Biochemist: What is the target, and where does the binder sit?

Structural biologist: It is a Pseudomonadota protein containing an Activator of Hsp90 ATPase homologue 1/2-like C-terminal domain. A 64-residue minibinder pairs with its N-terminal strand and lays a helix across neighbouring helical and loop surfaces. All structures and binding effects here are computed, not measured.

Biochemist: The target sequence is: MTTTEIGVGYEVTIDRIFAAPRDLVFDCMTKAEHLARWWGPHQFDVPFAESDARPGGRIRLDMRGPEPYGTNPVHGEYEVVDRPDRLVMVLRAFQGADGSWGIEHRTSMAFTDAPEGGTRMHMTTVVLQASAEMLPALAGMKEGWSQSFEKLEAVLPALL

The starting binder is: EIIRLTFNDEEEKEFKKITSDLVRFGIFYFYFKEKDKDKNSEVYKEYKEAIKEFYEFVKKVNSR

This is the structural model for those sequences.
Amino acid sequence: MTTTEIGVGYEVTIDRIFAAPRDLVFDCMTKAEHLARWWGPHQFDVPFAESDARPGGRIRLDMRGPEPYGTNPVHGEYEVVDRPDRLVMVLRAFQGADGSWGIEHRTSMAFTDAPEGGTRMHMTTVVLQASAEMLPALAGMKEGWSQSFEKLEAVLPALL
Amino acid sequence: EIIRLTFNDEEEKEFKKITSDLVRFGIFYFYFKEKDKDKNSEVYKEYKEAIKEFYEFVKKVNSR
């Protein structure tokens, strides 16, 4: 039996192995040119990305979906940037017309060498704030991250 | 607000399918709340169906 609670405090964890060295995997998580290639679920791309990968540095990712979704921002800041071992960021998504954010979450990633080669990532996302109508979007959050990491896996061979 | 769910292995598989649908259509939820009100569009119908499935699953799991 599995128990989960969806709302403020909701936690998503992902453990994943990437077939690439830690330095490269970490750079893919922090450099704008790389983030723009993989960020977002399937059917989405990122026409604009900015990333100042240092504590207090800003993140901006404009996510473009299929019509009529359009382009919607993800904004945030780094809290920890300990290359190539650890990354912590606060991210905001689902911005409304009044400028308010539908979801805010803290996402932590830890990177270690995998025993059989490559990089093991342990990621945790914790929801800090969410508007009431965002509960279905929170329920989809783990799948959304999983799809994004599938895209990262697909781009890594070209970077080796 | 918090939704609490406890599931067995079969329900966990169903939840993963539902949340996969929500990734594609849950993002449109915010879009349609703020921008597009065409309630006869195929996109709107798909969005509403994904949301309906989620809450029906919640009700089913919590009623047993």

Residues belong to the binder unless we say "target". The first mutant is p.Ile3Leu/p.Val23Ile/p.Phe32Ile/p.Tyr55Val. Strand residue Ile3 pairs with target Ile6 and touches target Leu135. In the first helix, Val23 meets target Pro41, Gly140, Glu143 and Gly144, while Phe32 has no stable contact. Tyr55, in the second helix, touches target Pro136. Is predicted binding diminished?

Structural biologist: Yes, greatly. No reliable bound arrangement emerges, so we keep the starting design. Isoleucine may crowd the space around position 23, but no mutation can be blamed individually.

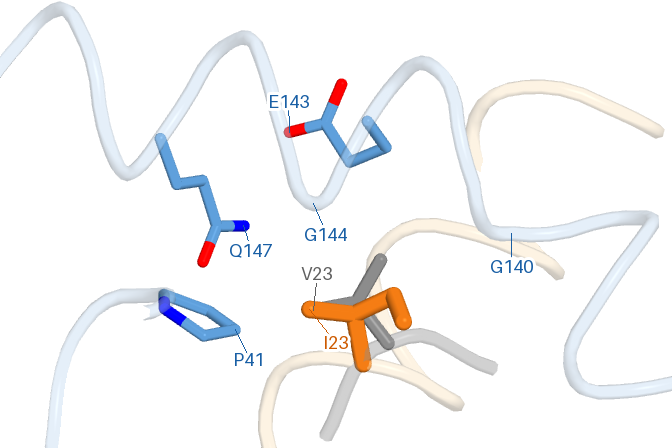
The p.Val23Ile site with target Pro41, Gly140, Glu143 and Gly144, showing the old side chain gray, the new orange and target residues blue. Throughout, dashed lines are the polar contacts of just the one model drawn; a bond that most other predictions lack is treated as absent in the text.

Biochemist: In the first helix, Phe30 touches target Phe94, Gln95, Gly96 and Met134. Is p.Phe30Gln predicted to bind worse?

Structural biologist: No, better, and it becomes the working design. Glutamine contacts target Asn72 and Phe94 and hydrogen-bonds to the target Gln95 backbone. Its amide probably satisfies a polar group that a phenyl ring cannot.

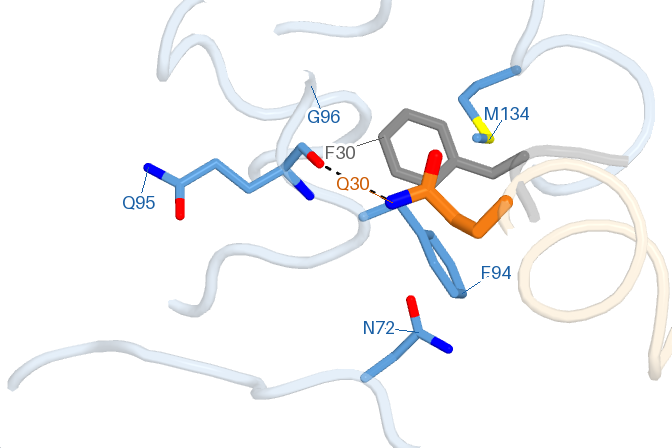
The p.Phe30Gln site with target Asn72, Phe94, Gln95, Gly96 and Met134.

Biochemist: Arg24, on that helix, rests against target Phe44. True or false: p.Arg24Glu changes predicted binding very little.

Structural biologist: True, so arginine stays. Glutamate touches the same ring, suggesting that charge matters little here.

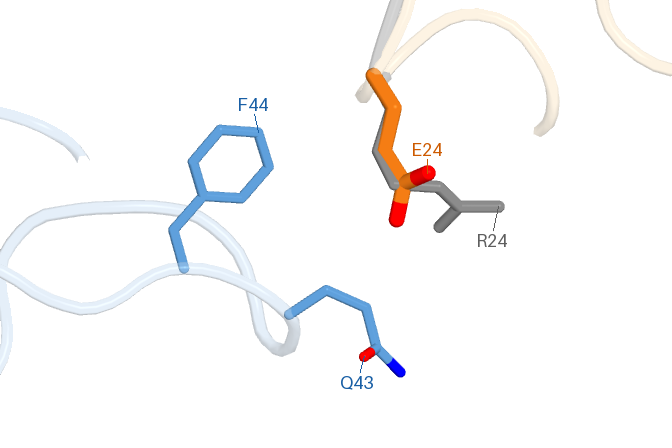
The p.Arg24Glu site beside target Gln43 and Phe44.

Biochemist: Take p.Thr6Val/p.Phe15Ile/p.Ile27Thr/p.Tyr55Asn. Strand residue Thr6 touches target Met1 and hydrogen-bonds to target Thr3. From the helices, Phe15 meets target Ile6, Tyr55 meets target Pro136, and Ile27 meets target Phe44, Tyr69 and Asn72. How does its modelled binding stack up against the working design?

Structural biologist: Far behind, so it is dropped. Val6 keeps its neighbours but loses the hydrogen bond, Ile15 and Asn55 make no lasting contact, and Thr27 loses target Asn72. Reduced hydrophobic coverage is a plausible cause, though the mutations cannot be separated.

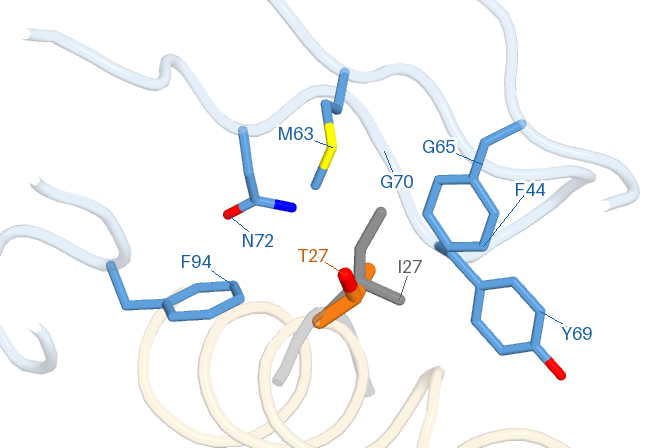
The p.Ile27Thr site with target Phe44, Tyr69, Asn72 and Phe94.

Biochemist: First-helix Phe28 leans on target Tyr69. Classify the effect of p.Phe28Met on predicted affinity: enhancing, neutral or detrimental?

Structural biologist: Enhancing, and it carries forward. Methionine keeps that contact, while Arg24 gains target Pro66 and Val43 gains target Pro68. A flexible side chain may let the binder settle closer to this loop.

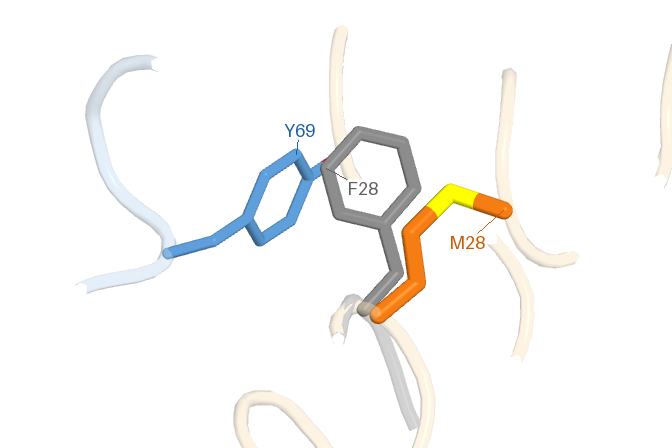
The p.Phe28Met site beside target Tyr69.

Biochemist: Its neighbour Tyr29 lies against target Glu133 and Met134. Does p.Tyr29Met diminish computed binding?

Structural biologist: Yes, so tyrosine stays. Methionine keeps both partners, Lys33 gains a salt bridge to target Glu133, and Arg24 loses target Pro66. These contacts do not clearly explain the decline.

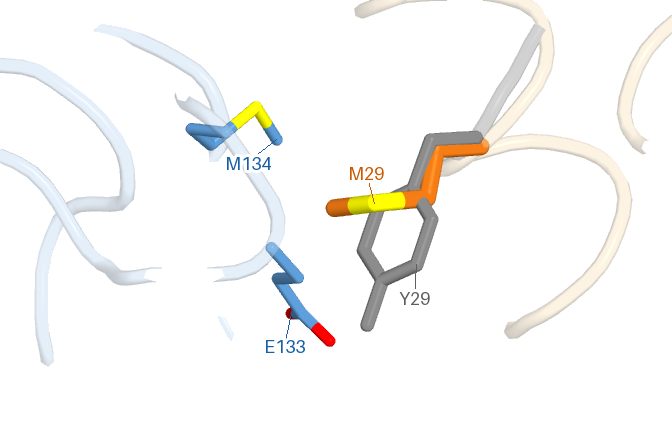
The p.Tyr29Met site with target Glu133 and Met134.

Biochemist: Further along, Lys33 only grazes target Gln95, Gly96 and Ala97. Is p.Lys33Arg expected to bind worse than the working design?

Structural biologist: No, about equally, and it is not adopted. Arginine hydrogen-bonds to the target Gln95 backbone, but Gln30 loses target Asn72, perhaps offsetting the gain.

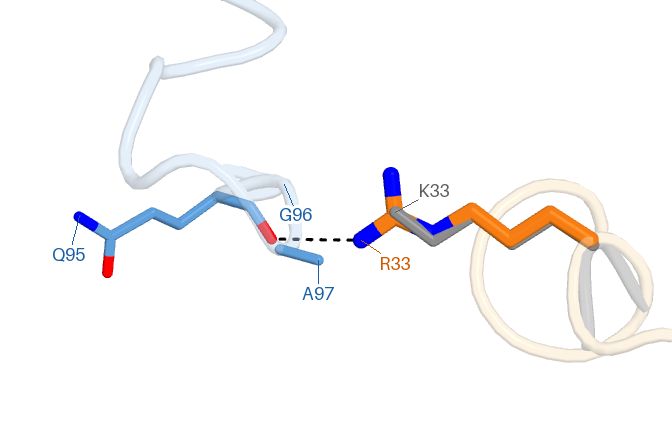
The p.Lys33Arg site with target Gln95, Gly96 and Ala97.

Biochemist: Ile2, in the N-terminal loop, touches target Glu5. True or false: p.Ile2Arg hardly changes predicted binding.

Structural biologist: True, so it is set aside. Arginine forms a salt bridge with target Glu5 and a hydrogen bond to the target Val8 backbone. Desolvating and ordering a long charged side chain may cost as much as those bonds return.

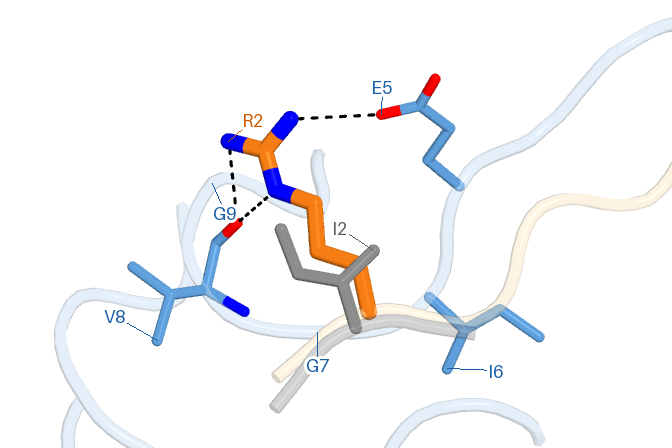
The p.Ile2Arg site with target Glu5, Ile6, Gly7 and Val8.

Biochemist: Strand residue Leu5 lies against target Thr4, and their backbones hydrogen-bond. Where does p.Leu5Lys stand against the working design on modelled binding?

Structural biologist: Behind it, so leucine remains. Lysine only skims the target strand, Ile3 loses its backbone bond to target Ile6 and its contact with target Leu135, and Thr6 loses target Met1. A charge here seems to loosen the strand pairing.

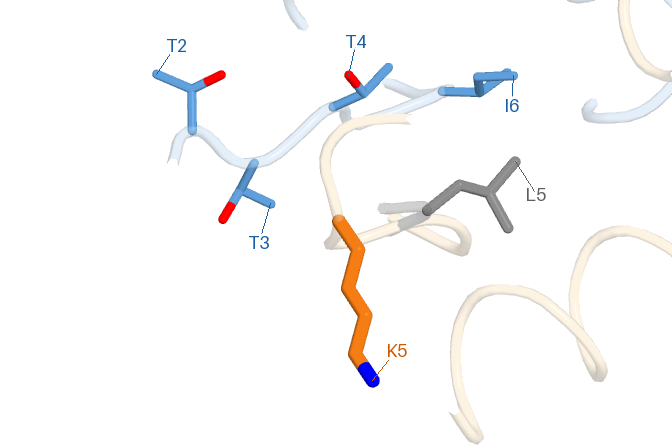
The p.Leu5Lys site with target Thr2, Thr3, Thr4 and Ile6.

Biochemist: First-helix Gly26 scarcely reaches target Phe94, Met134 and Ala137. Is p.Gly26Ser enhancing, neutral or detrimental for predicted affinity?

Structural biologist: Neutral, and glycine stays. Serine meets target Phe94, and Ser20 and Asp21 gain hydrogen bonds to target Gln147. However, Val23 trades target Pro41, Glu143 and Gly144 for target Gly140, so the helix appears to shift without net benefit.

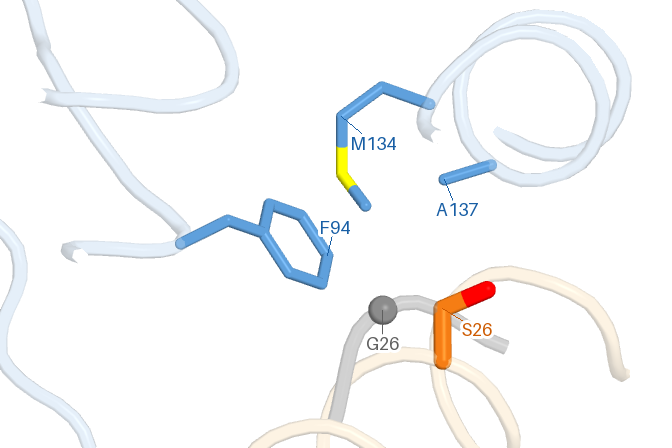
The p.Gly26Ser site with target Phe94, Met134 and Ala137.

Biochemist: Back to Ile2, against target Glu5. Is predicted binding diminished with p.Ile2Asn?

Structural biologist: No, it is enhanced, and asparagine joins the working design. It hydrogen-bonds to target Glu5 and the target Val8 backbone, and nestles against target Ile6 and Gly7. Arginine also reaches that backbone, so the advantage probably lies in the short, neutral amide's closer fit.

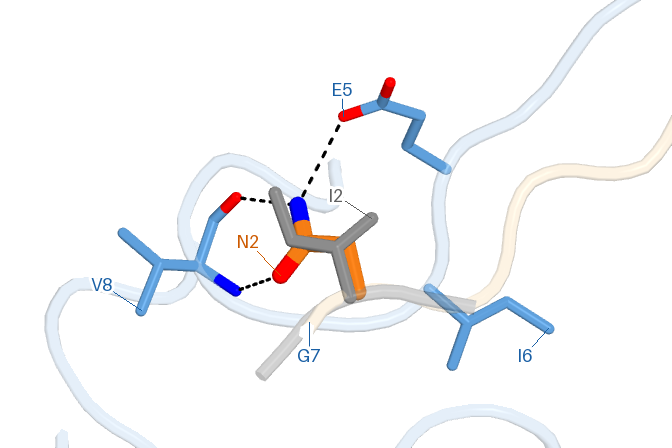
The p.Ile2Asn site with target Glu5, Ile6, Gly7 and Val8.

Biochemist: First-helix Ile27 sits among target Phe44, Tyr69 and Asn72. Is p.Ile27Gly computed to bind worse?

Structural biologist: Yes, so isoleucine is retained. Glycine hardly reaches target Tyr69 and Phe94, while Gln30 loses target Met134 and Phe32 loses target Tyr69. Removing the side chain likely leaves this aromatic patch uncovered and may destabilize the helix.

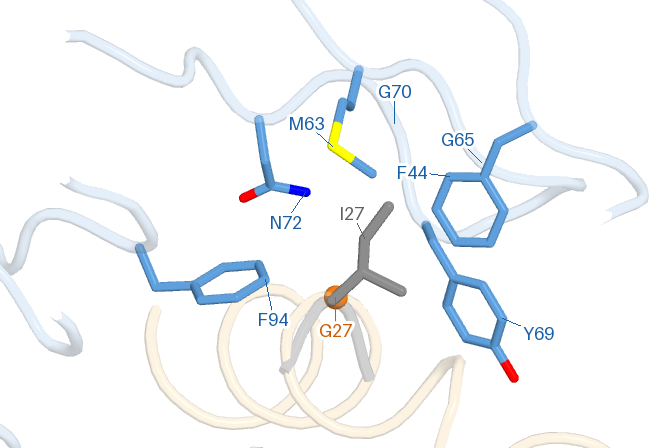
The p.Ile27Gly site with target Phe44, Tyr69, Asn72 and Phe94.

Biochemist: Consider p.Glu1Ser/p.Phe7Met/p.Val43Glu/p.Glu46Asp. Terminal Glu1 brushes target Leu135, and strand residue Phe7 pairs with target Thr2 and touches target Thr4. In the second helix, Val43 meets target Pro68, while Glu46 has no regular partner. True or false: predicted binding changes very little.

Structural biologist: False; it improves, and all four carry forward. Ser1 and Asp46 remain peripheral, Met7 keeps the backbone bond but loses target Thr4, and Glu43 touches target Pro68 and Tyr69. Glutamate's longer reach may help, but nothing isolates its contribution.

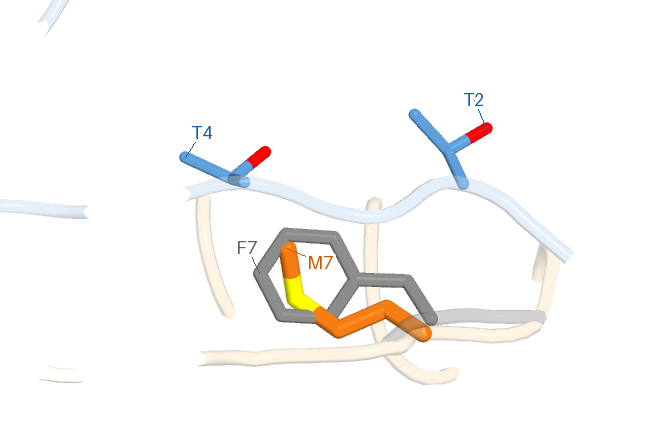
The p.Phe7Met site with target Thr2 and Thr4.

Biochemist: First-helix Leu22 rests on target Pro136. How does p.Leu22Ile stack up on expected binding?

Structural biologist: Far behind the working design, so leucine stays. Isoleucine still touches the proline, and Thr19 and Val23 gain target Gly140, but Arg24 loses target Gln43 and Phe44, and Arg4 loses its packing against target Glu5. Branching nearer the backbone may alter how the helix sits.

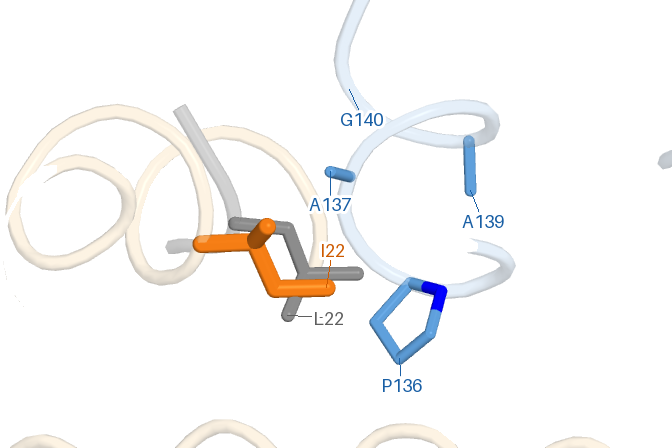
The p.Leu22Ile site with target Pro136, Ala137, Ala139 and Gly140.

Biochemist: Now p.Asn2Ile/p.Thr19Glu/p.Phe25Val/p.Gln30Tyr. Asn2 contacts target Glu5 through Val8. On the first helix, Thr19 touches target Ala139, Phe25 covers target Pro136 and Ala137, and Gln30 engages target Phe94, Gln95 and Met134. How would you classify the effect on predicted affinity?

Structural biologist: Detrimental, so none is kept. Ile2 touches only target Glu5, Glu19 makes marginal contact, and Val25 disengages. Tyr30 meets target Phe94 and Gln95 without the backbone bond. Losing both amides fits the earlier single mutants, though the other mutations may contribute.

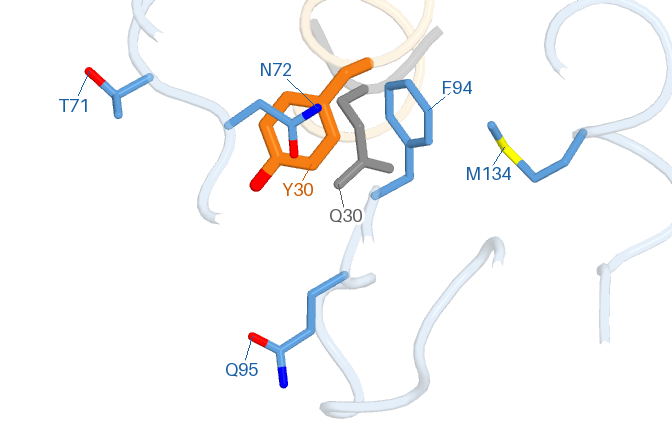
The p.Gln30Tyr site with target Asn72, Phe94, Gln95 and Met134.

Biochemist: Tyr29 still lies against target Glu133 and Met134. Does p.Tyr29Gln diminish modelled binding?

Structural biologist: No, it is about level, and tyrosine is kept. Glutamine holds both contacts, so the ring seems dispensable. Since methionine fares worse, a polar end may suit this position.

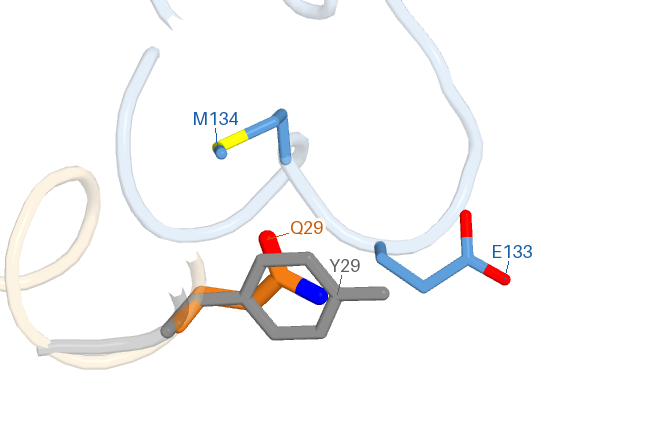
The p.Tyr29Gln site with target Glu133 and Met134.

Biochemist: Which design is best overall?

Structural biologist: The one carrying p.Glu1Ser/p.Ile2Asn/p.Phe7Met/p.Phe28Met/p.Phe30Gln/p.Val43Glu/p.Glu46Asp, with a confidently modelled interface and far better predicted binding than the start. Its sequence is: SNIRLTMNDEEEKEFKKITSDLVRFGIMYQYFKEKDKDKNSEEYKDYKEAIKEFYEFVKKVNSR

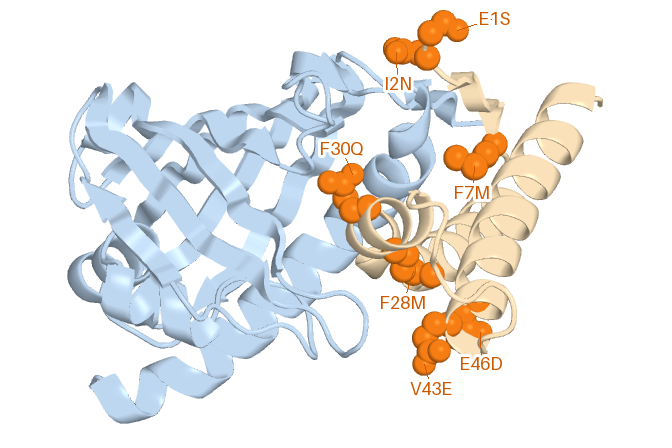
The final complex, with the target pale blue, the binder pale orange and side chains that differ from the start as orange spheres.

Biochemist: What does this target want from a binder?

Structural biologist: The predictions favor a strand whose positions 3, 5 and 7 pair with the target's N-terminal backbone, with leucine rather than lysine at 5. They favor amides at 2 and 30, where the backbone of target Val8 and Gln95 offers hydrogen bonds.

The modelled helical interface is largely hydrophobic: Leu22 on target Pro136, Ile27 against target Phe44 and Tyr69, and flexible Met28 on that tyrosine. Phe15, Val23, Phe25, Phe54 and Tyr55 add packing, though none is tested alone. Position 29 accepts tyrosine or glutamine.

The predictions argue against isoleucine at 22, glycine at 27 and methionine at 29, and show little return from arginine at 2 or 33 or from reversing the charge at 24.